Engineer: Let's start with the two sequences. The target is the Hpt domain-containing protein from Litoreibacter albidus, possibly one domain of it: MTQTSAVQIGLERIKLRFLSQLDDKLDLLELQLDQLLIPQKRANAMRAIQAEAHKISGTAPVIGLPELGSVAATVDTAIAGLSASAMTESVTRRLQAQVELLLETGALAVQGMSPDQ
The starting binder is a 93-residue minibinder: SAEELELRLEIYREALRIYRRRARRHEHRVAALREFLARFRRGGGGGEAYREEREHRERAVERAERRLARQRAVLERIRAQIARLEAALAALR

The two are predicted to dock like this:
């Protein structure tokens, strides 16, 4: 096995690991987005969404996904400025749209990082 | 070399197992969201509040369906890589 081949194989493993980890975070976000619809679960969902968005905003730029990081940071900041008691219907809908954008951005990033051809 | 191809095969076969399980989970989620929407529609209703909730549930189904399609696309690419690696190993015999 040549040194160049070993490096390529190692990078393939790392890329596939990142895809799986990012997909897991997106799964959690999608579940929590649904929970925002349920008033009794909204506060917990907001905290869970903020936690995942914070993690994505910290890691995405490092792995070459700055747009994903930026969208995640927007969600994190938006929730930091809110309390569950301040969640009117219109504020809830705005937050949902921001999380939907994060989900879509993340899904496109997963596709872009998947194996070629 | 055969050794390199075998190592890559191990990597992609592991990825295949992970993404097959993920795709199945998303299939169940799509089905659950479709049933949730269907139950809401059977309950009936009208007016603005009903319409807004219906549209929200419809968007949730659409998002879940798009995500499942993307997961399946990743799965297809993994399968294609495995097939290419298997053919390359066979050619080294």
């Amino acid at each position: 096995m040549t040194q160049t081949s070993a490096v390529q194989i190692g990078l393939e493993r790392i890329k596939l690991r990142f895809l799986s980890q990012l997909d897991d975070k997106l799964d959690l976000l999608e579940l929590q987005l649904d929970q925002l619809l349920i008033p009794q679960k909204r506060a917990n969902a907001m905290r869970a969404i903020q936690a995942e968005a914070h993690k994505i905003s910290g890691t995405a730029p490092v792995i070459g996904l700055p747009e994903l990081g930026s969208v995640a940071a927007t969600v994190d900041t938006a929730i930091a400025g809110l309390s569950a008691s301040a969640m009117t219907e219109s504020v809830t809908r705005r937050l949902q749209a921001q999380v939907e954008l994060l989900l879509e951005t993340g899904a496109l990033a997963v596709q872009g990082m998947s194996p070629d051809q | 070399s055969a050794e390199e191809l075998e190592l890559r095969l191990e990597i992609y076969r592991e990825a295949l197992r992970i993404y097959r399980r993920r795709a199945r989970r998303h299939e169940h989620r799509v089905a659950a969201l479709r049933e949730f929407l269907a139950r809401f529609r059977r309950g009936g209703g009208g007016g603005e509040a009903y319409r807004e909730e219906r549209e929200h549930r419809e968007r949730a189904v659409e998002r879940a369906e798009r995500r499942l399609a993307r997961q399946r696309a990743v799965l297809e690419r993994i399968r294609a890589q495995i097939a290419r690696l298997e053919a390359a190993l066979a050619a080294l015999r």

Engineer: What does the site look like?

Analyst: Mostly one long target helix, from Ser5 to Asp34, joined by Ala107, Val110 and Gln111 from a second helix and by loop residues at Met1, Thr2 and Gly112. Near its start the long helix offers greasy surface, such as Ile9 and Leu16. Further along it is strongly acidic: Asp23, Asp24, Asp27, Glu30 and Asp34. The binder lays two helices against this and brings many arginines. The structures and the outcomes alike are computed, not measured, so whether any of these designs really binds is unknown.

Engineer: The first mutant has two replacements on the binder's second helix, His56Phe and Arg77Phe. What do the old residues do?

Analyst: His56 has no steady target contact. Arg77 hydrogen-bonds to the target's Ser114 and the backbone of Gln111, and lies against Pro115. The mutant comes out behind in the prediction, so the parent stays. Neither phenylalanine settles into a confident position. Phenylalanine cannot make arginine's hydrogen bonds, which may be part of the cost, though the two changes are not separated.

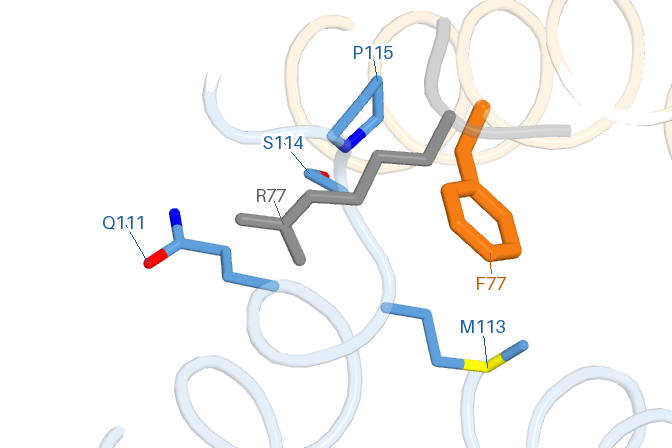
Arg77Phe, with the old side chain in gray, the new one in orange and the target's Gln111, Met113, Ser114 and Pro115 in blue. Throughout, dashed lines are the polar contacts of just the one model drawn; only those that persist from model to model count as bonds in the text.

Engineer: Next is Tyr19Trp, on the first helix.

Analyst: Tyr19 packs on the target's Leu19 and Ser20, and hydrogen-bonds to Asp23 and to the backbone of Leu19 and Ser20. In the prediction, this mutant comes out ahead and becomes the parent. Trp19 gives up those hydrogen bonds but packs on Leu19, Ser20 and Asp23. A likely reason is its larger aromatic surface.

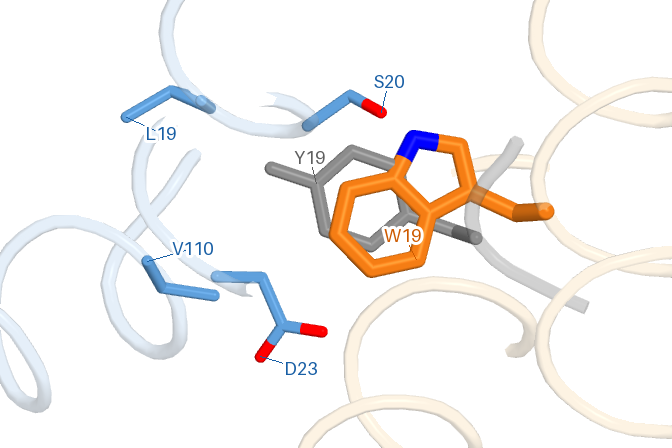
Tyr19Trp, with the target's Leu19, Ser20, Asp23 and Val110.

Engineer: Now Glu3Ala on the first helix together with Arg70Lys on the second.

Analyst: Glu3 packs on the target's Met1. Arg70 does more: it forms salt bridges with Asp23 and Glu30 and packs on Leu26, Ala107, Val110 and Gln111. The pair comes out behind, and the parent is kept. Ala3 has only slight contact with Met1, while Lys70 holds on to Ala107 and Gln111 but loses both salt bridges. Losing those charge pairs plausibly hurts, but the pairing leaves the blame open.

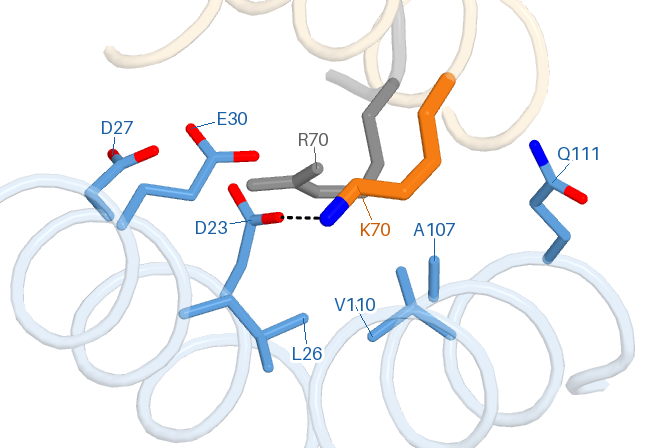
Arg70Lys, with the target's Asp23, Leu26, Asp27, Glu30, Ala107, Val110 and Gln111.

Engineer: What about Arg67Asp, on the second helix?

Analyst: Arg67 sits over the acidic stretch, with salt bridges to the target's Asp23, Asp24 and Asp27. The mutant comes out far behind, and the parent is unchanged. Asp67 places a negative charge close to Asp27 and Glu30, so repulsion is the probable reason.

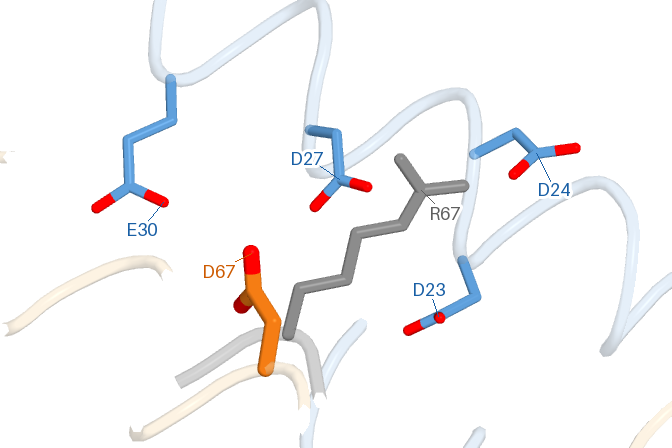
Arg67Asp, with the target's Asp23, Asp24, Asp27 and Glu30.

Engineer: Gln71Asp, one turn further along that helix?

Analyst: Gln71 hydrogen-bonds to the target's Asp23. Again the prediction puts the mutant far behind, and the parent stands. Asp71 lies close to Asp23 with the same charge, which again suggests repulsion.

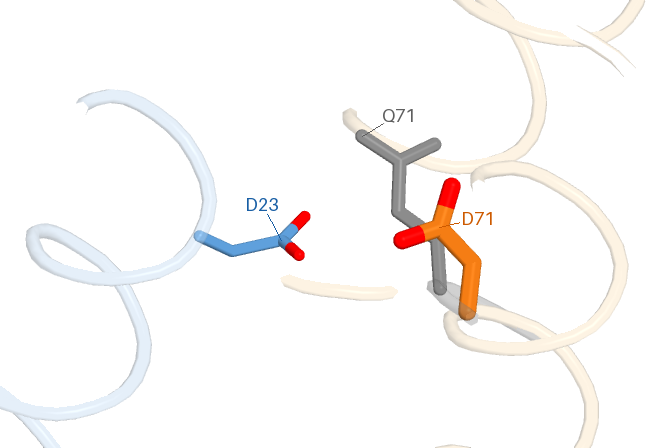
Gln71Asp, with the target's Asp23.

Engineer: Ile18Glu, on the first helix beside Trp19?

Analyst: Ile18 only grazes the target's Ser20. With glutamate there, the mutant comes out ahead and is the new parent. Glu18 touches Ser20 just as lightly; elsewhere, the binder's Ala15 now packs on Leu16 and its Arg22 on Ser20. These small shifts do not really explain the gain.

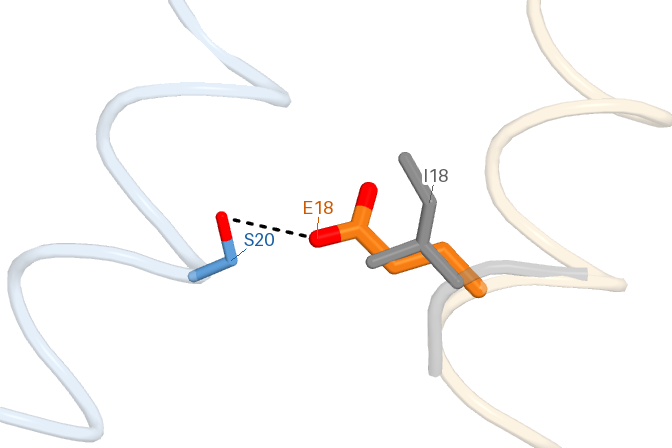
Ile18Glu, with the target's Ser20.

Engineer: Then Glu3Gln with Leu7Ile, both near the start of the first helix.

Analyst: Glu3 makes slight contact with the target's Met1, and Leu7 packs on Met1 and Ile9. The mutant comes out level with the parent, which is kept. Gln3 has no steady contact, but Ile7 still covers both Met1 and Ile9. One greasy side chain stands in for another of the same size, which fits the small effect.

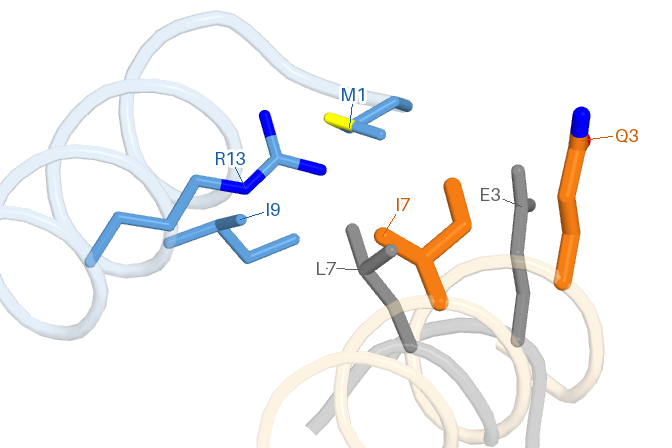
Leu7Ile and Glu3Gln, with the target's Met1, Ile9 and Arg13.

Engineer: Back to position 67, this time with Arg67Ile.

Analyst: In this parent, Arg67 still has its salt bridges to the target's Asp23, Asp24 and Asp27, and packs on Asp23 and Asp27. Even so, the mutant comes out level, and the parent stays. Ile67 packs on Asp27 and makes no salt bridge. Set beside Arg67Asp, this suggests that losing a positive charge here is tolerable, while adding a negative one is not.

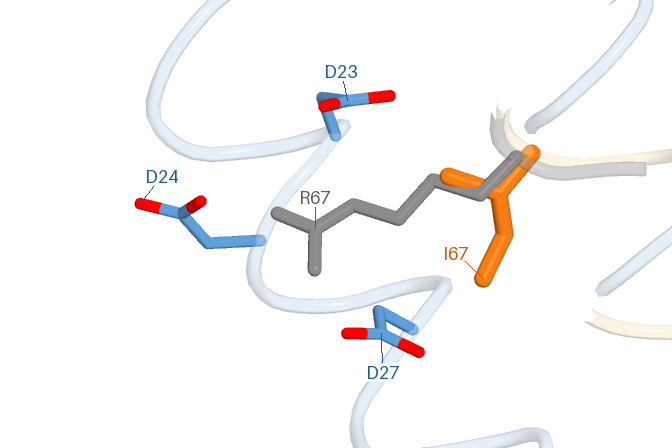
Arg67Ile, with the target's Asp23, Asp24 and Asp27.

Engineer: Arg22Lys on the first helix, combined with Ala60Gln on the second?

Analyst: Arg22 has salt bridges to the target's Asp23 and Asp24, and a hydrogen bond to the backbone of Ser20. Ala60 has no steady contact. The double mutant comes out ahead in the prediction and becomes the parent. Lys22 keeps both salt bridges and the hydrogen bond, as its matching charge would allow; Gln60 still finds no steady partner. The binder's Arg63 also gains a salt bridge with Glu30. Which replacement helps cannot be told.

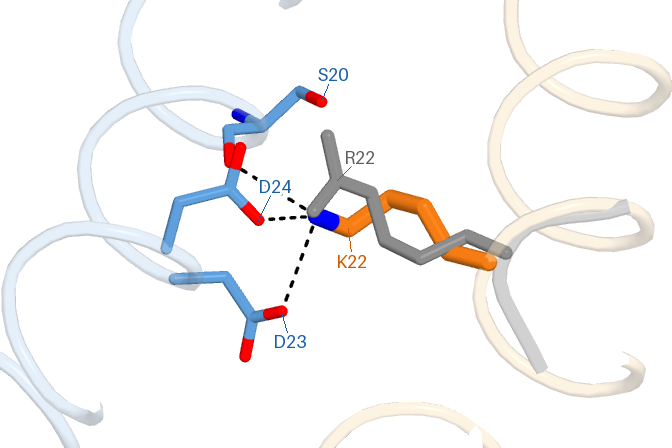
Arg22Lys, with the target's Ser20, Asp23 and Asp24.

Engineer: Leu7Trp with Arg8Asp?

Analyst: Leu7 packs on the target's Ile9. Arg8 does too, and forms a salt bridge with Glu12. This mutant comes out behind, so the parent remains. Trp7 still packs on Ile9, but Asp8 barely meets it and has no salt bridge. Swapping a positive charge for a negative one near Glu12 is a plausible cause, though Trp7 may share the blame.

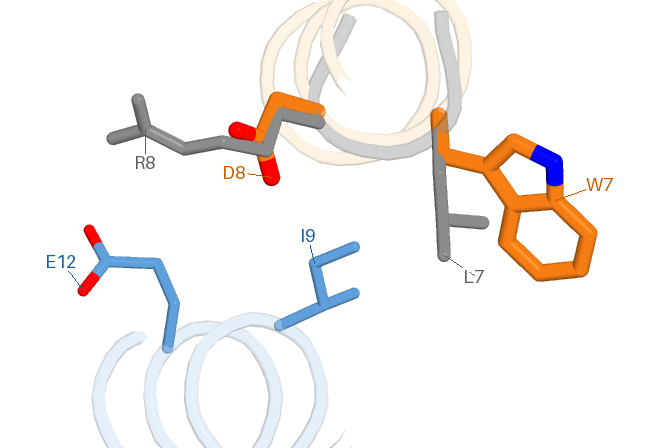
Arg8Asp and Leu7Trp, with the target's Ile9 and Glu12.

Engineer: Leu7Ile returns, now with Gln71Arg.

Analyst: The starting contacts are Leu7 on the target's Ile9 and a hydrogen bond from Gln71 to Asp23. The prediction has the mutant level with the parent, which stays. Ile7 now packs on Met1, and Arg71 forms salt bridges with Asp23 and Asp27. Meanwhile, the binder's Arg29 loses its salt bridge with Asp27, and Arg67 trades Asp23 for Glu30. Charge pairs won and lost may roughly cancel.

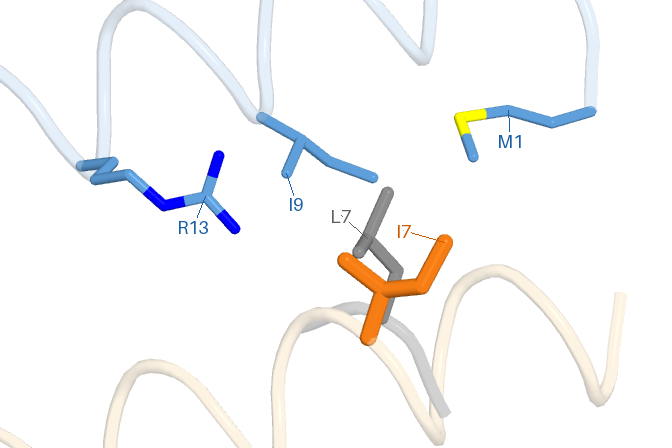
Leu7Ile, with the target's Met1, Ile9 and Arg13.

Engineer: Glu4Gly, near the start of the first helix?

Analyst: Glu4 hydrogen-bonds to the target's Ser5 and packs on Ser5 and Ile9. The mutant comes out level, and the parent is kept. Gly4, with no side chain, only brushes Met1 and Ile9. The lost contacts seem to count for little in the prediction.

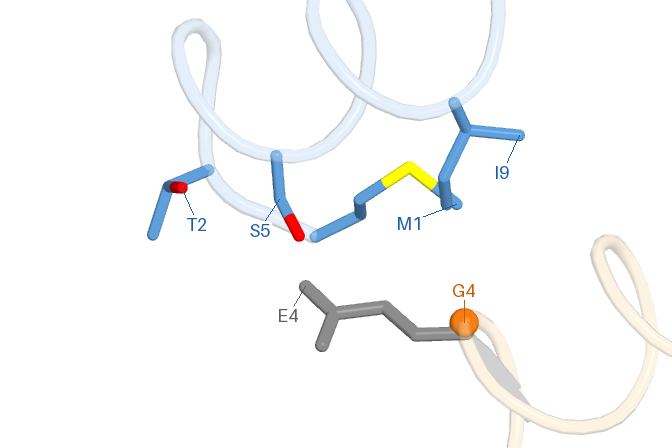
Glu4Gly, with the target's Met1, Thr2, Ser5 and Ile9.

Engineer: Lys22Ala, on its own?

Analyst: Lys22 has the salt bridges to the target's Asp23 and Asp24 and the hydrogen bond to the backbone of Ser20. Without them, the mutant comes out behind, and the parent stays. Ala22 has no steady contact. Since nothing else changes, this points to the long, positive side chain itself as useful.

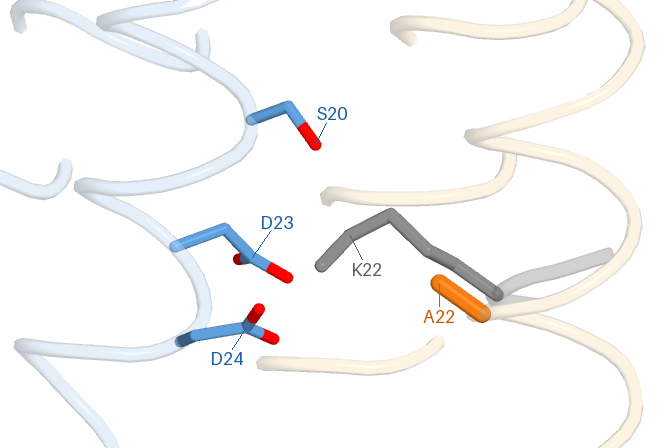
Lys22Ala, with the target's Ser20, Asp23 and Asp24.

Engineer: Ile11Asp, in the middle of the first helix's contact surface?

Analyst: Ile11 packs on the target's Ile9 and Arg13. The outcome is level, with no change of parent. Asp11 drops Ile9 but forms a salt bridge with Arg13, one of the few positive residues at this site. That gain may offset the lost greasy contact, and the binder's Glu14 loses its own salt bridge with Arg13.

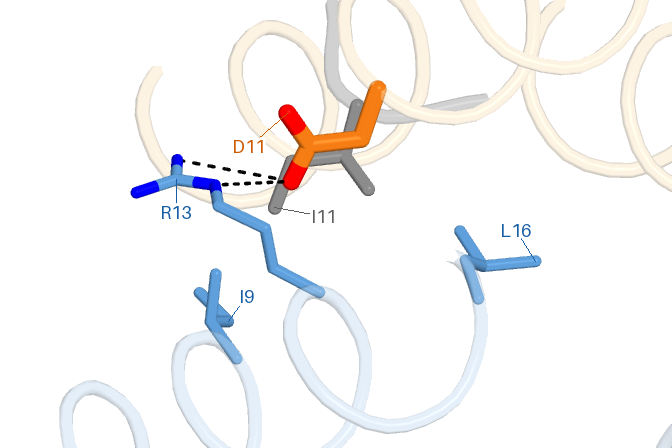
Ile11Asp, with the target's Ile9, Arg13 and Leu16.

Engineer: Lys22Tyr together with Gln71Asp?

Analyst: Lys22 bridges the target's Asp23 and Asp24, while Gln71 hydrogen-bonds to Asp23. The pair comes out far behind, and the parent holds. Tyr22 hydrogen-bonds to Ser20 and packs on Ser20 and Asp24, but carries no positive charge; Asp71 again sits near Asp23. Gln71Asp alone also fell far behind in an earlier parent, so repulsion there may account for much of this.

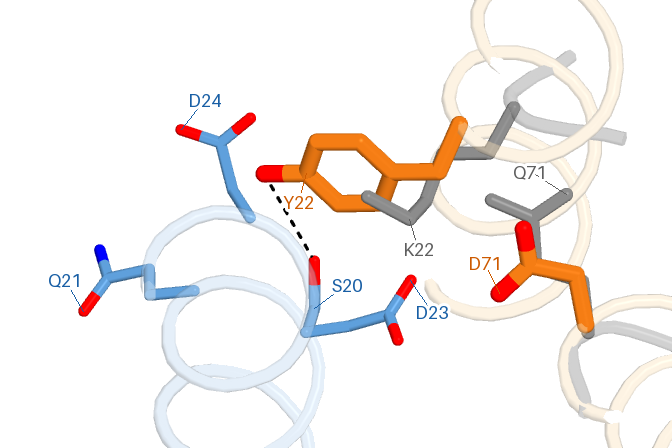
Lys22Tyr and Gln71Asp, with the target's Ser20, Gln21, Asp23 and Asp24.

Engineer: Arg29Pro, further along the first helix?

Analyst: Arg29 forms a salt bridge with the target's Asp27. The mutant comes out level, and the parent stays. Pro29 has no steady contact, so that salt bridge looks dispensable. Proline usually disfavors the interior of a helix, so a level prediction is no assurance that the fold tolerates it.

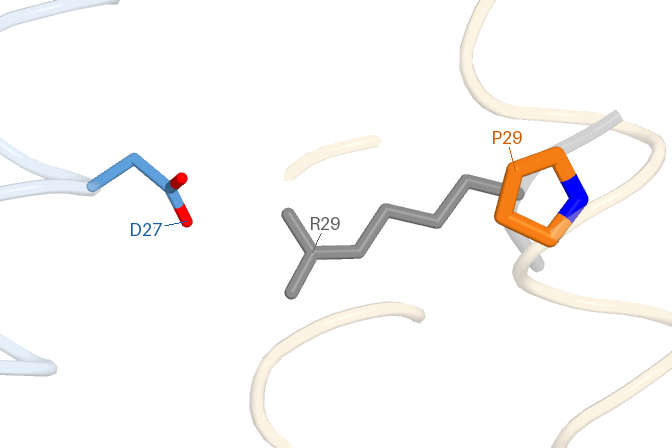
Arg29Pro, with the target's Asp27.

Engineer: Trp19Ala with Lys22Asn?

Analyst: Trp19 packs on the target's Leu19, Ser20 and Asp23, and Lys22 holds Asp23 and Asp24. This mutant comes out far behind, leaving the parent in place. Ala19 has no steady contact, and Asn22 only skims Ser20, Asp23 and Asp24. The binder's Arg25 picks up salt bridges with Asp23, Asp24 and Asp27, evidently not enough to compensate. Lost aromatic surface and lost charge are both likely causes, in unknown shares.

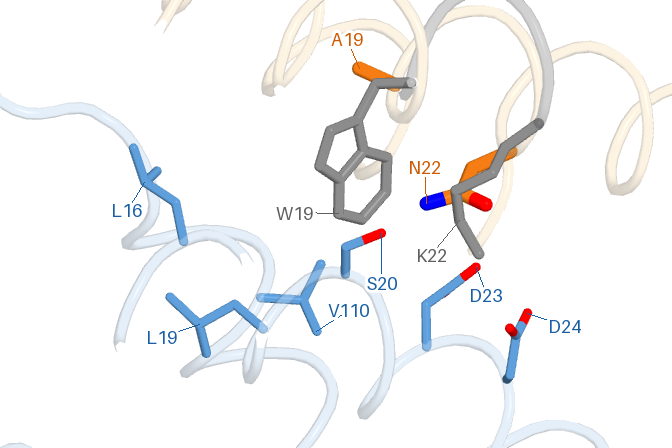
Lys22Asn and Trp19Ala, with the target's Leu16, Leu19, Ser20, Asp23, Asp24 and Val110.

Engineer: Lys22His with Arg77Tyr?

Analyst: Besides Lys22's contacts with the target's Ser20, Asp23 and Asp24, this removes Arg77's hydrogen bond to the backbone of Gln111. The mutant comes out far behind, and the parent stays. His22 hydrogen-bonds to Asp24 and the backbone of Ser20, while Tyr77 packs on Met113, Ser114 and Pro115. Histidine is usually mostly uncharged near neutral pH, so a weaker pull on the acids is one possible reason, but the two changes are not separated.

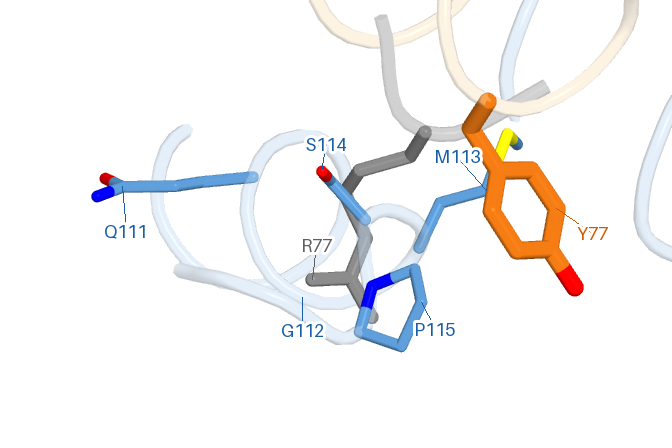
Arg77Tyr, with the target's Gln111, Gly112, Met113, Ser114 and Pro115.

Engineer: Arg63Lys with Gln71Lys, both on the second helix?

Analyst: Arg63 packs on the target's Glu30 and forms salt bridges with Glu30 and Asp34. Gln71 hydrogen-bonds to Asp23. The double mutant comes out ahead and becomes the parent. Lys63 keeps Asp34 but not the salt bridge to Glu30, which the binder's Arg67 takes up. Lys71 forms salt bridges with Asp23 and Asp27. That added positive charge beside acids is a reasonable explanation, though the replacements are not tested apart.

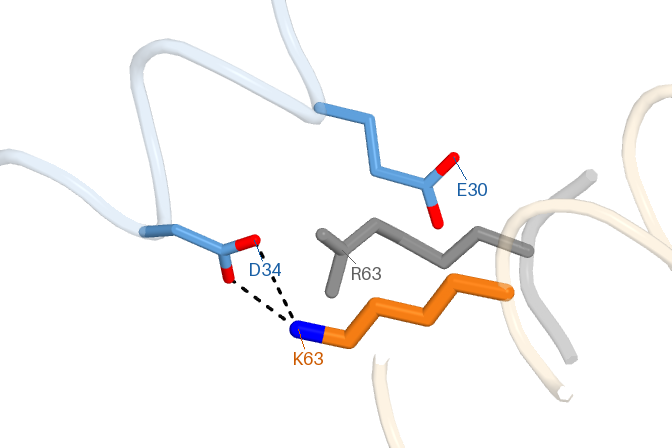
Arg63Lys, with the target's Glu30 and Asp34.

Engineer: So which design is best overall?

Analyst: This last parent, which comes out far ahead of the starting design in the prediction. It carries Ile18Glu, Tyr19Trp, Arg22Lys, Ala60Gln, Arg63Lys and Gln71Lys: SAEELELRLEIYREALREWRRKARRHEHRVAALREFLARFRRGGGGGEAYREEREHRERQVEKAERRLARKRAVLERIRAQIARLEAALAALR

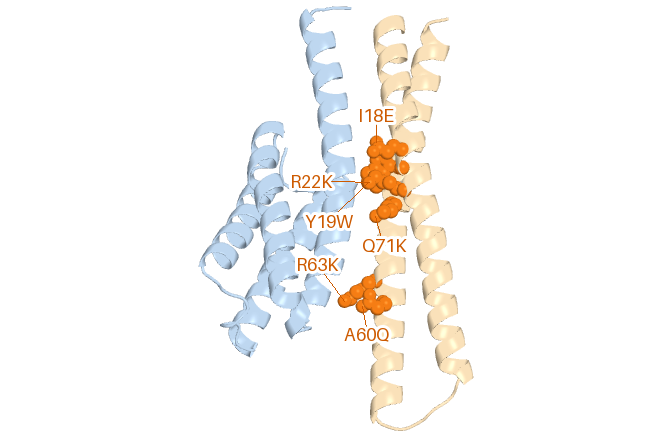
The whole final complex, with the target in pale blue, the binder in pale orange and the side chains that differ from the start as orange spheres.

Engineer: What does this target want from a binder?

Analyst: Above all, the predictions favor positive charge facing the acidic stretch from Asp23 to Asp34. At binder position 22, a long, positive side chain is favored: alanine alone costs, and tyrosine, asparagine and histidine all appear in mutants that fall far behind, though each has a partner change. At 71, aspartate is the thing to avoid. Lysine is in the best design, but arginine, tested with Leu7Ile, only comes out level, so charge there is no guarantee. Position 67 accepts arginine or isoleucine, but not aspartate.

Engineer: And away from the acids?

Analyst: Position 19 favors a broad aromatic. Tryptophan beats tyrosine on its own, and alanine appears in a mutant that falls far behind, alongside Lys22Asn. Arginine looks worth keeping at 8, 70 and 77, with less certainty, because every test there is paired with another change. Near the start of the first helix, position 7 suits a greasy residue, with leucine and isoleucine about equal. Positions 4, 11 and 29 look forgiving, as glycine, aspartate and proline respectively come out level. Glutamate at 18 helps for reasons the contacts do not show. The broad lesson is to match charge to the local surface: acids suffer beside the target's aspartates, yet one is tolerated next to its Arg13.